# A helical minibinder against a Saprospiraceae DUF4251 domain-containing protein

Target, the DUF4251 domain-containing protein: MKYFNILILILTLLTACKFKSQNEKSDALNNGTKSLAGSKSGSTIFTGVFSFKANGELITAESDKVKSWTTTQFPIGIIIASNKNGLFVSMQIKNMTGAGSYKLDGDDKGTVHFTVNGHTYFTKGEKGENFLNFNVTNTKGDSTMILLSGTFDGVLEDKDGKKLQITEGVFSTDKM

Starting minibinder, 77 residues: MEEEFDLSEEQDKELKEFTEILKRFKPKFKKLDPEDKIISFAMFLMRVNKIVKKNKNYEYKSYVFTLVGKFFMEAMD

The predicted pose of the binder on its target:
């Protein structure tokens, strides 16, 4: 199946047609502006902490390259971090409902991708051999953008089965 | 050197096409106000999840979601 042809149509729909906000804003404008307040408070500039030990070696993301959030409109959590030294992290938590513990294994629970020192490690959706334990210990923000803080640990593998042991993972995000 | 993925030629071509699609949409996404960016990205990510749900090539899916993550990082800057 040609997944990316379908994705073109979806991307056009998502970017051209704002979900719900215009309909709700017109009603909210009539009676007290909560949508307007939410729109005006929205800065896209994030700052944060993201660090972990990769097989015992401390790795830290740049503070302006940490984004971790969720929203009440969709039950998904998103964590993205990078630095200038070859780190790139992309994670999602599926069916996220707030603070709590989540085990990300690459299927129904969520997906994890770490690029560290030129090597890519990920969850393979297999029987507890690779996973990330993800503990959301604090949330803050409004219902549209809920910023996340917490801890993580686990084991990922590259395509050849080499392991990345992740310990002492911490993350937090704030708006600047 | 870009890391050579252990992917089929078809999958590698699909990832390159996806990268180009994301590049075309990035300017439109960047113009959205922050609330709309967050909502639109969440909707997009959930749709990508539905499209790849039955695909059990976890390496391929990992790269799909890495491209999505890079897109969001760049569009939020």
């Amino acid at each position: 199946m040609k997944y990316f042809n379908i994705l073109i149509l979806i991307l056009t729909l998502l970017t051209a047609c704002k979900f719900k906000s215009q309909n709700e804003k017109s009603d909210a404008l009539n009676n007290g502006t909560k949508s307007l307040a939410g729109s005006k408070s929205g800065s896209t500039i994030f700052t944060g902490v993201f660090s972990f030990k990769a097989n015992g070696e401390l790795i830290t993301a740049e503070s302006d390259k940490v984004k971790s959030w969720t929203t009440t409109q969709f039950p998904i959590g998103i964590i993205i971090a990078s630095n200038k030294n070859g780190l790139f992290v992309s994670m999602q938590i599926k069916n996220m409902t707030g603070a709590g513990s989540y085990k990300l294994d690459g299927d129904d629970k969520g997906t994890v991708h770490f690029t560290v020192n030129g090597h890519t490690y990920f969850t393979k959706g297999e029987k507890g051999e690779n996973f990330l334990n993800f503990n959301v210990t604090n949330t803050k923000g409004d219902s549209t953008m809920i910023l996340l803080s917490g801890t993580f640990d686990g084991v990922l593998e590259d395509k050849d089965g080499k392991k990345l042991q992740i310990t002492e993972g911490v993350f937090s995000t704030d708006k600047m | 050197m870009e890391e050579e993925f252990d992917l089929s030629e078809e999958q590698d071509k699909e990832l390159k096409e996806f990268t180009e699609i994301l590049k075309r949409f990035k300017p439109k996404f960047k113009k959205l106000d922050p609330e709309d960016k967050i909502i639109s990205f969440a909707m997009f990510l959930m749709r990508v999840n539905k499209i790849v749900k039955k695909n059990k090539n976890y390496e391929y899916k990992s790269y799909v979601f890495t491209l999505v993550g890079k897109f969001f990082m760049e569009a939020m800057d």

In the starting model, binder helix 2 lay against the target's W69, F74, I76 and I78, a largely hydrophobic patch. Helix 3 covered the target's F88, H113 and F122 and formed salt bridges with its D107. All structures and binding outcomes here were computed, not measured. Each variant was compared with the reference, the best design up to that point. Swaps and numbered positions always refer to the binder.

## Helix 2 and the W69 patch

The first variant combined E to M at position 14, A to W at 42, F to I at 44 and I to L at 51, and was predicted to be strongly deleterious. No reliable complex emerged. Binder A42 had sat against the target's W69 and F74, where tryptophan may not fit, though any of the swaps could have contributed.

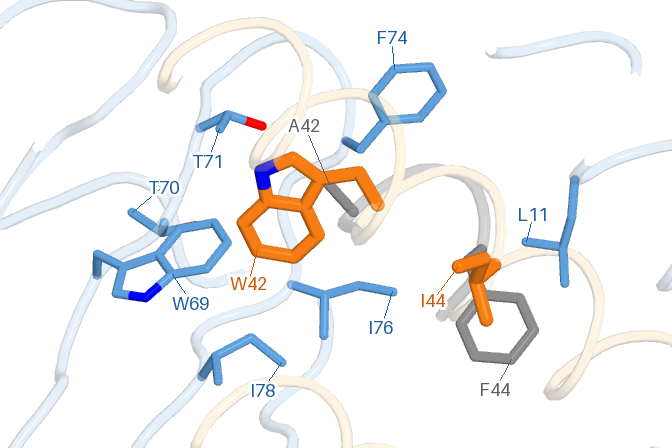
A to W at 42 and F to I at 44 near target W69, F74 and L11, with old side chains gray, new ones orange and target residues blue. The close-ups each come from a single predicted structure, whose polar contacts are dashed; the text counts only contacts that most of the models share.

Swapping I to R at position 38 was predicted to be neutral, and was not kept. Arginine preserved the packing on the target's W69 and M145, as its aliphatic stem allows, and added hydrogen bonds to T144 without evident benefit.

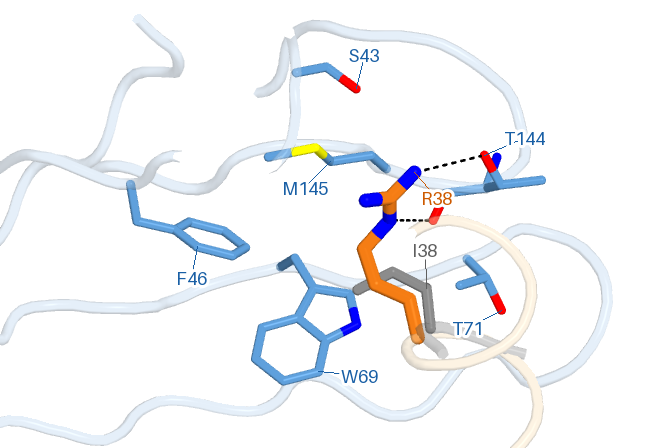
I to R at 38, with target W69, T144 and M145.

A variant with F to A at position 25, P to D at 34, R to I at 47 and F to L at 65 was inferior by the score. The binder shifted. Position 34 gained hydrogen bonds to target T44, but position 25 lost target L11, and position 65 lost its backbone hydrogen bond to target S90. Removing two aromatic rings may have cost more than the new bonds returned.

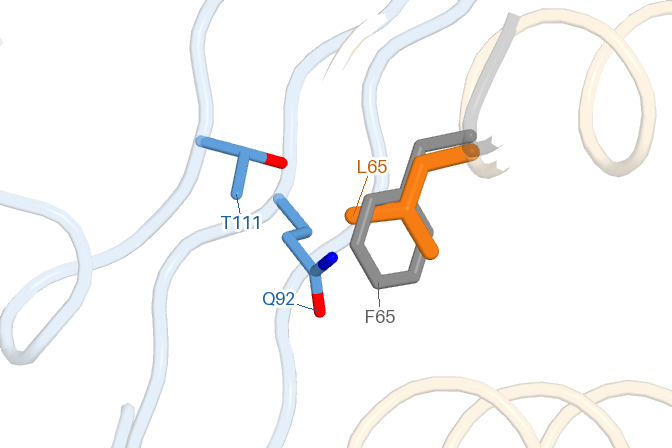
F to L at 65, with target Q92 and T111.

Together, I to H at position 39 and K to Y at 70 were expected to hurt badly. Isoleucine had touched the target's Q73 and T144, and lysine its F88. The new complex was too uncertain to show which ring was poorly accommodated.

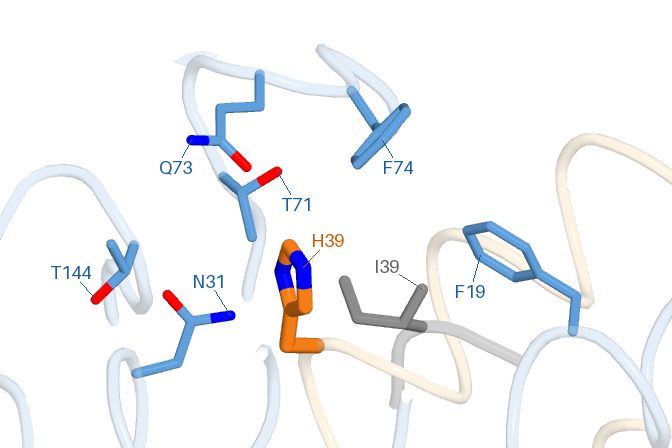
I to H at 39, with target Q73, F74 and T144.

Pairing F to Y at position 41 with A to S at 42 was predicted to be beneficial, and this variant became the reference. Tyrosine kept the packing on the target's W69 and I78. Serine stayed against target F74 and added a hydrogen bond to W69, plausibly supplying a polar partner with little extra bulk. The binder also shifted, bringing its F5 onto target T120, so the gain may not have been purely local.

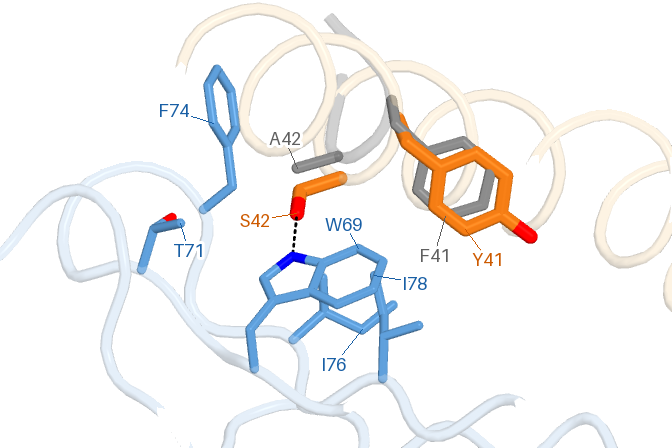
A to S at 42 and F to Y at 41, with target W69, F74 and I78.

## The F46 edge and the strand surface

Swaps of E to N at position 4, P to E at 34 and T to F at 66 were jointly expected to help, and were carried forward. Asparagine hydrogen-bonded to the backbone of target G118, and glutamate reached target F46. Where threonine had only grazed the target's F88 and H113, phenylalanine packed against both, a reasonable match of ring to ring. Their separate contributions were unresolved.

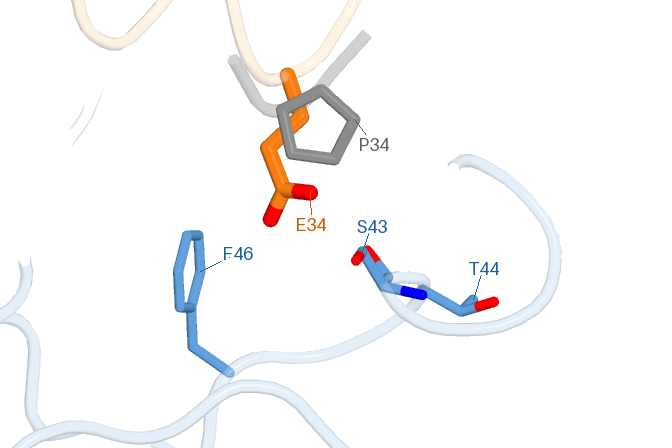
P to E at 34, with target S43, T44 and F46.

The combination of E to D at position 34, S to D at 42 and S to T at 62 was predicted to be very harmful. It gave no dependable binding geometry. The old residues had engaged the target's F46, W69 and H113, respectively. Burying a carboxylate beside target W69 and F74 was one plausible cause.

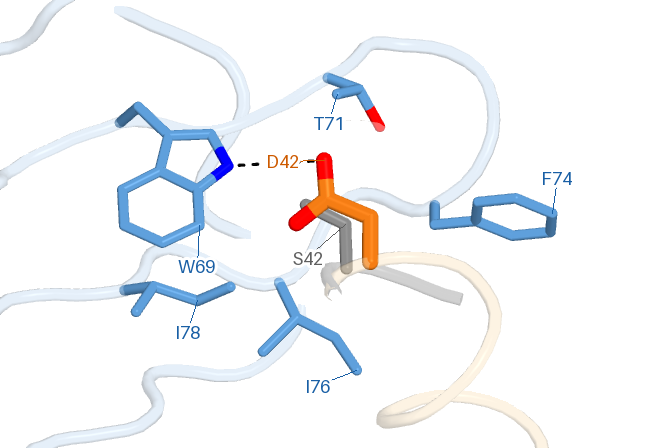
S to D at 42, with target W69, F74 and I76.

E to F at position 14, E to A at 35, S to A at 40 and S to H at 42 made a variant inferior by the score. Histidine kept the hydrogen bond to target W69 and reached T71, I76 and I78, while phenylalanine met target I6. However, the binder moved, and its I38, Y41 and L45 lost the target's F46, I80 and I76, respectively. The larger residue at 42 may have displaced its neighbours.

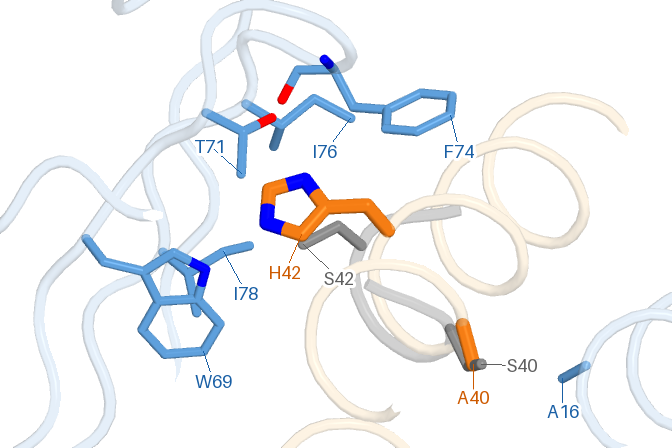
S to H at 42 and S to A at 40, with target A16, W69 and F74.

## Loops and the flanks of helix 2

Changing D to N at position 33 was predicted to be harmless, but offered no reason to replace the reference. Neither loop residue held a consistent contact with the target, which probably explains why removing the charge mattered little.

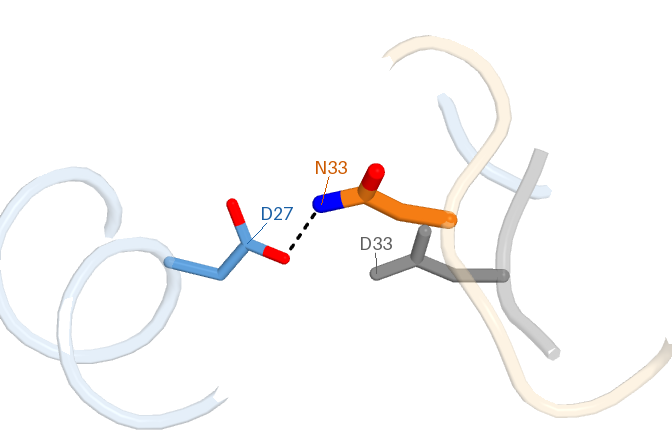
D to N at 33, with target D27.

A variant carrying F to P at position 5, V to T at 48 and N to E at 49 was level by the score and was set aside. Proline gave up the contact with target T120, while threonine gained target L9. Glutamate stayed beside target K94 and exchanged a hydrogen bond to Q92 for bonds to T111. The binder shifted, and gains and losses may have cancelled.

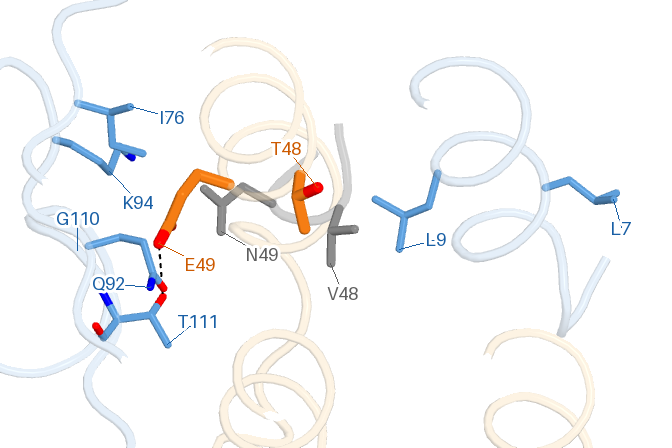
N to E at 49 and V to T at 48, with target L9, Q92, K94 and T111.

N to Q at position 4, E to M at 14 and L to M at 45 were predicted to be neutral as a set, leaving the reference unchanged. The hydrogen bond to target G118 disappeared, and position 14 picked up target K2. Methionine at 45, hydrophobic like leucine, kept target I78 while trading I76 for Q92.

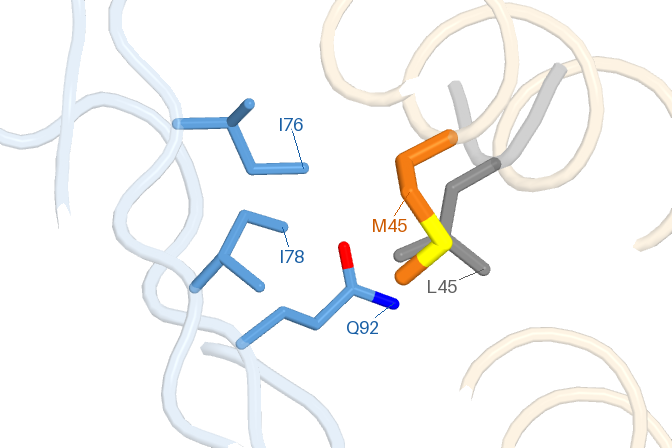
L to M at 45, with target I76, I78 and Q92.

The swap of I to G at position 39 was expected neither to help nor to hurt, and was not adopted. Isoleucine had packed on the target's F74 and T144, whereas glycine only brushed F19 and F74. That packing was apparently dispensable, even though glycine also tends to weaken helices.

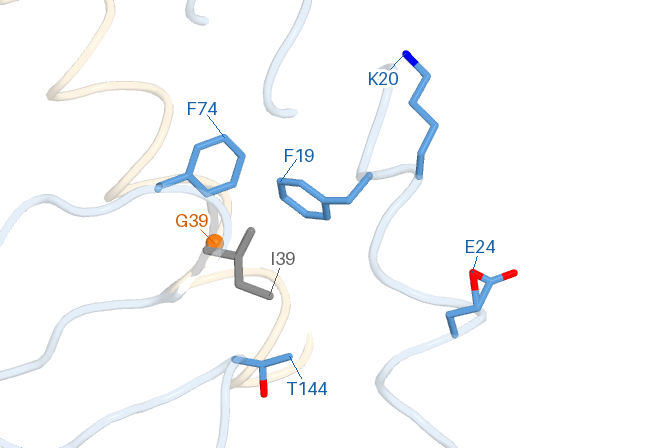
I to G at 39, with target F19, F74 and T144.

Replacing D with N at position 6 was predicted to be helpful, and gave the next reference. Aspartate had hardly touched target K159, but asparagine packed against it and hydrogen-bonded to its backbone. An amide can donate a hydrogen bond where a carboxylate cannot, which may explain the gain. Binder F5 also reached target F122, although a few helix 3 contacts were lost.

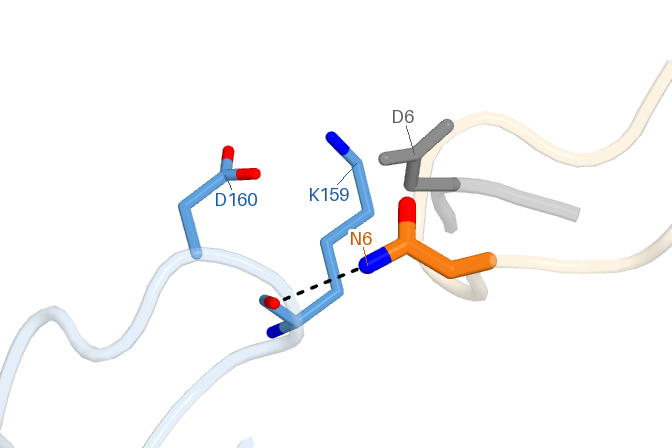
D to N at 6, with target K159 and D160.

## The central contacts of helices 2 and 3

S to W at position 42 with K to V at 70 was expected to hurt severely. No credible complex was modelled. Serine had hydrogen-bonded to target W69, and lysine had rested on target F88. Tryptophan at 42 and replacement of binder K70 had each appeared in an earlier, similarly poor variant, so either could have been responsible.

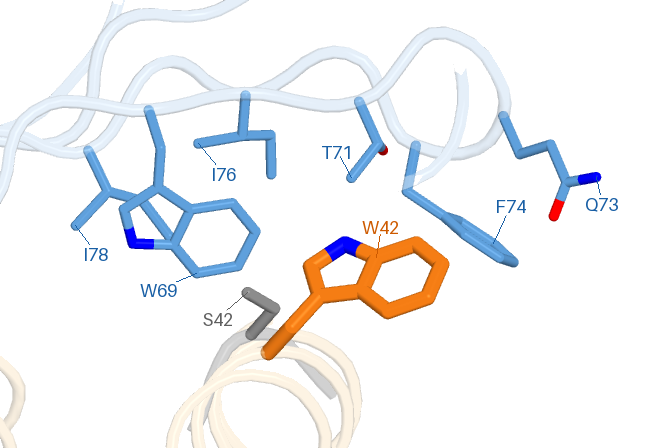
S to W at 42, with target W69, F74 and I76.

With K to E at position 28, I to M at 38, S to Q at 62 and F to Y at 65, the design was superior by the score, and all four swaps were kept. Flexible methionine retained the target's F46, W69 and M145 and added K67. Glutamine preserved serine's hydrogen bonds to target H113 and extended to D107. Tyrosine kept target T111 but lost Q92, and glutamate only skimmed target C17. Longer reach at 38 and 62 was a plausible, unisolated explanation, and the gain came despite the loss of binder N6's hydrogen bond to target K159.

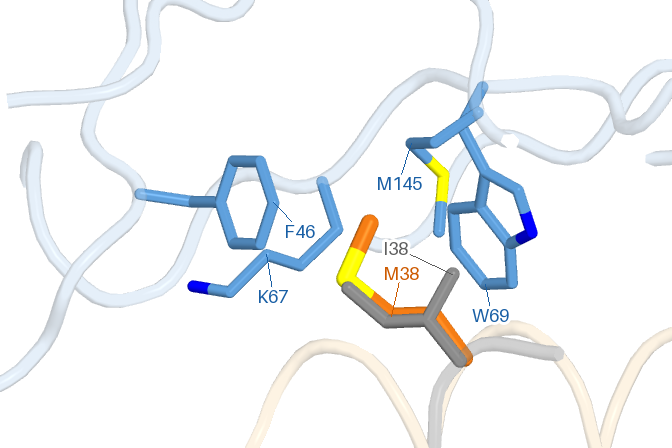
I to M at 38, with target F46, K67, W69 and M145.

## What the target favors

That last variant was the best overall, far superior to the start by the score, with a confidently modelled interface.

Its sequence: MEENFNLSEEQDKELKEFTEILKRFKPEFKKLDEEDKMISYSMFLMRVNKIVKKNKNYEYKQYVYFLVGKFFMEAMD

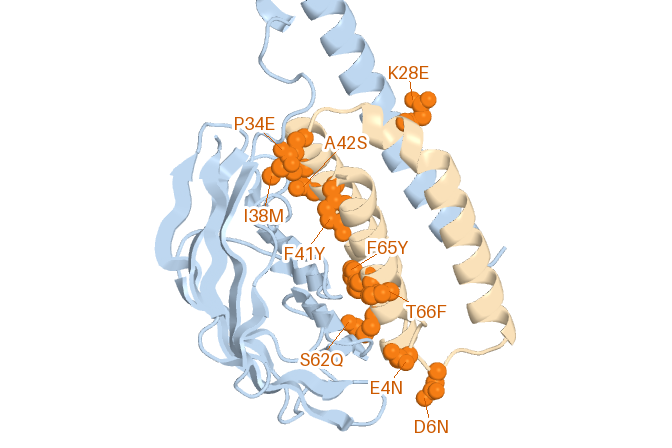
The whole final complex, with the target pale blue, the binder pale orange and side chains differing from the start as orange spheres.

The predictions favored hydrophobic or aromatic side chains at binder positions 38, 41, 45 and 46, covering the target's patch from W69 to I78. Within that patch they favored a small, uncharged residue at 42, with serine hydrogen-bonding to target W69. On helix 3, they favored phenylalanine at 66 against target F88 and glutamine at 62 bridging target H113 and D107. At the edges, they favored glutamate at 34 by target F46 and K67, and asparagine at 6, the only swap predicted to help on its own.

The predictions argued against bulk or negative charge at 42 and against replacing binder K70, although these changes were only tested alongside others. Positions 33 and 39 tolerated asparagine and glycine, respectively, and extra hydrogen bonds, like those of arginine at 38, did not by themselves improve predicted binding.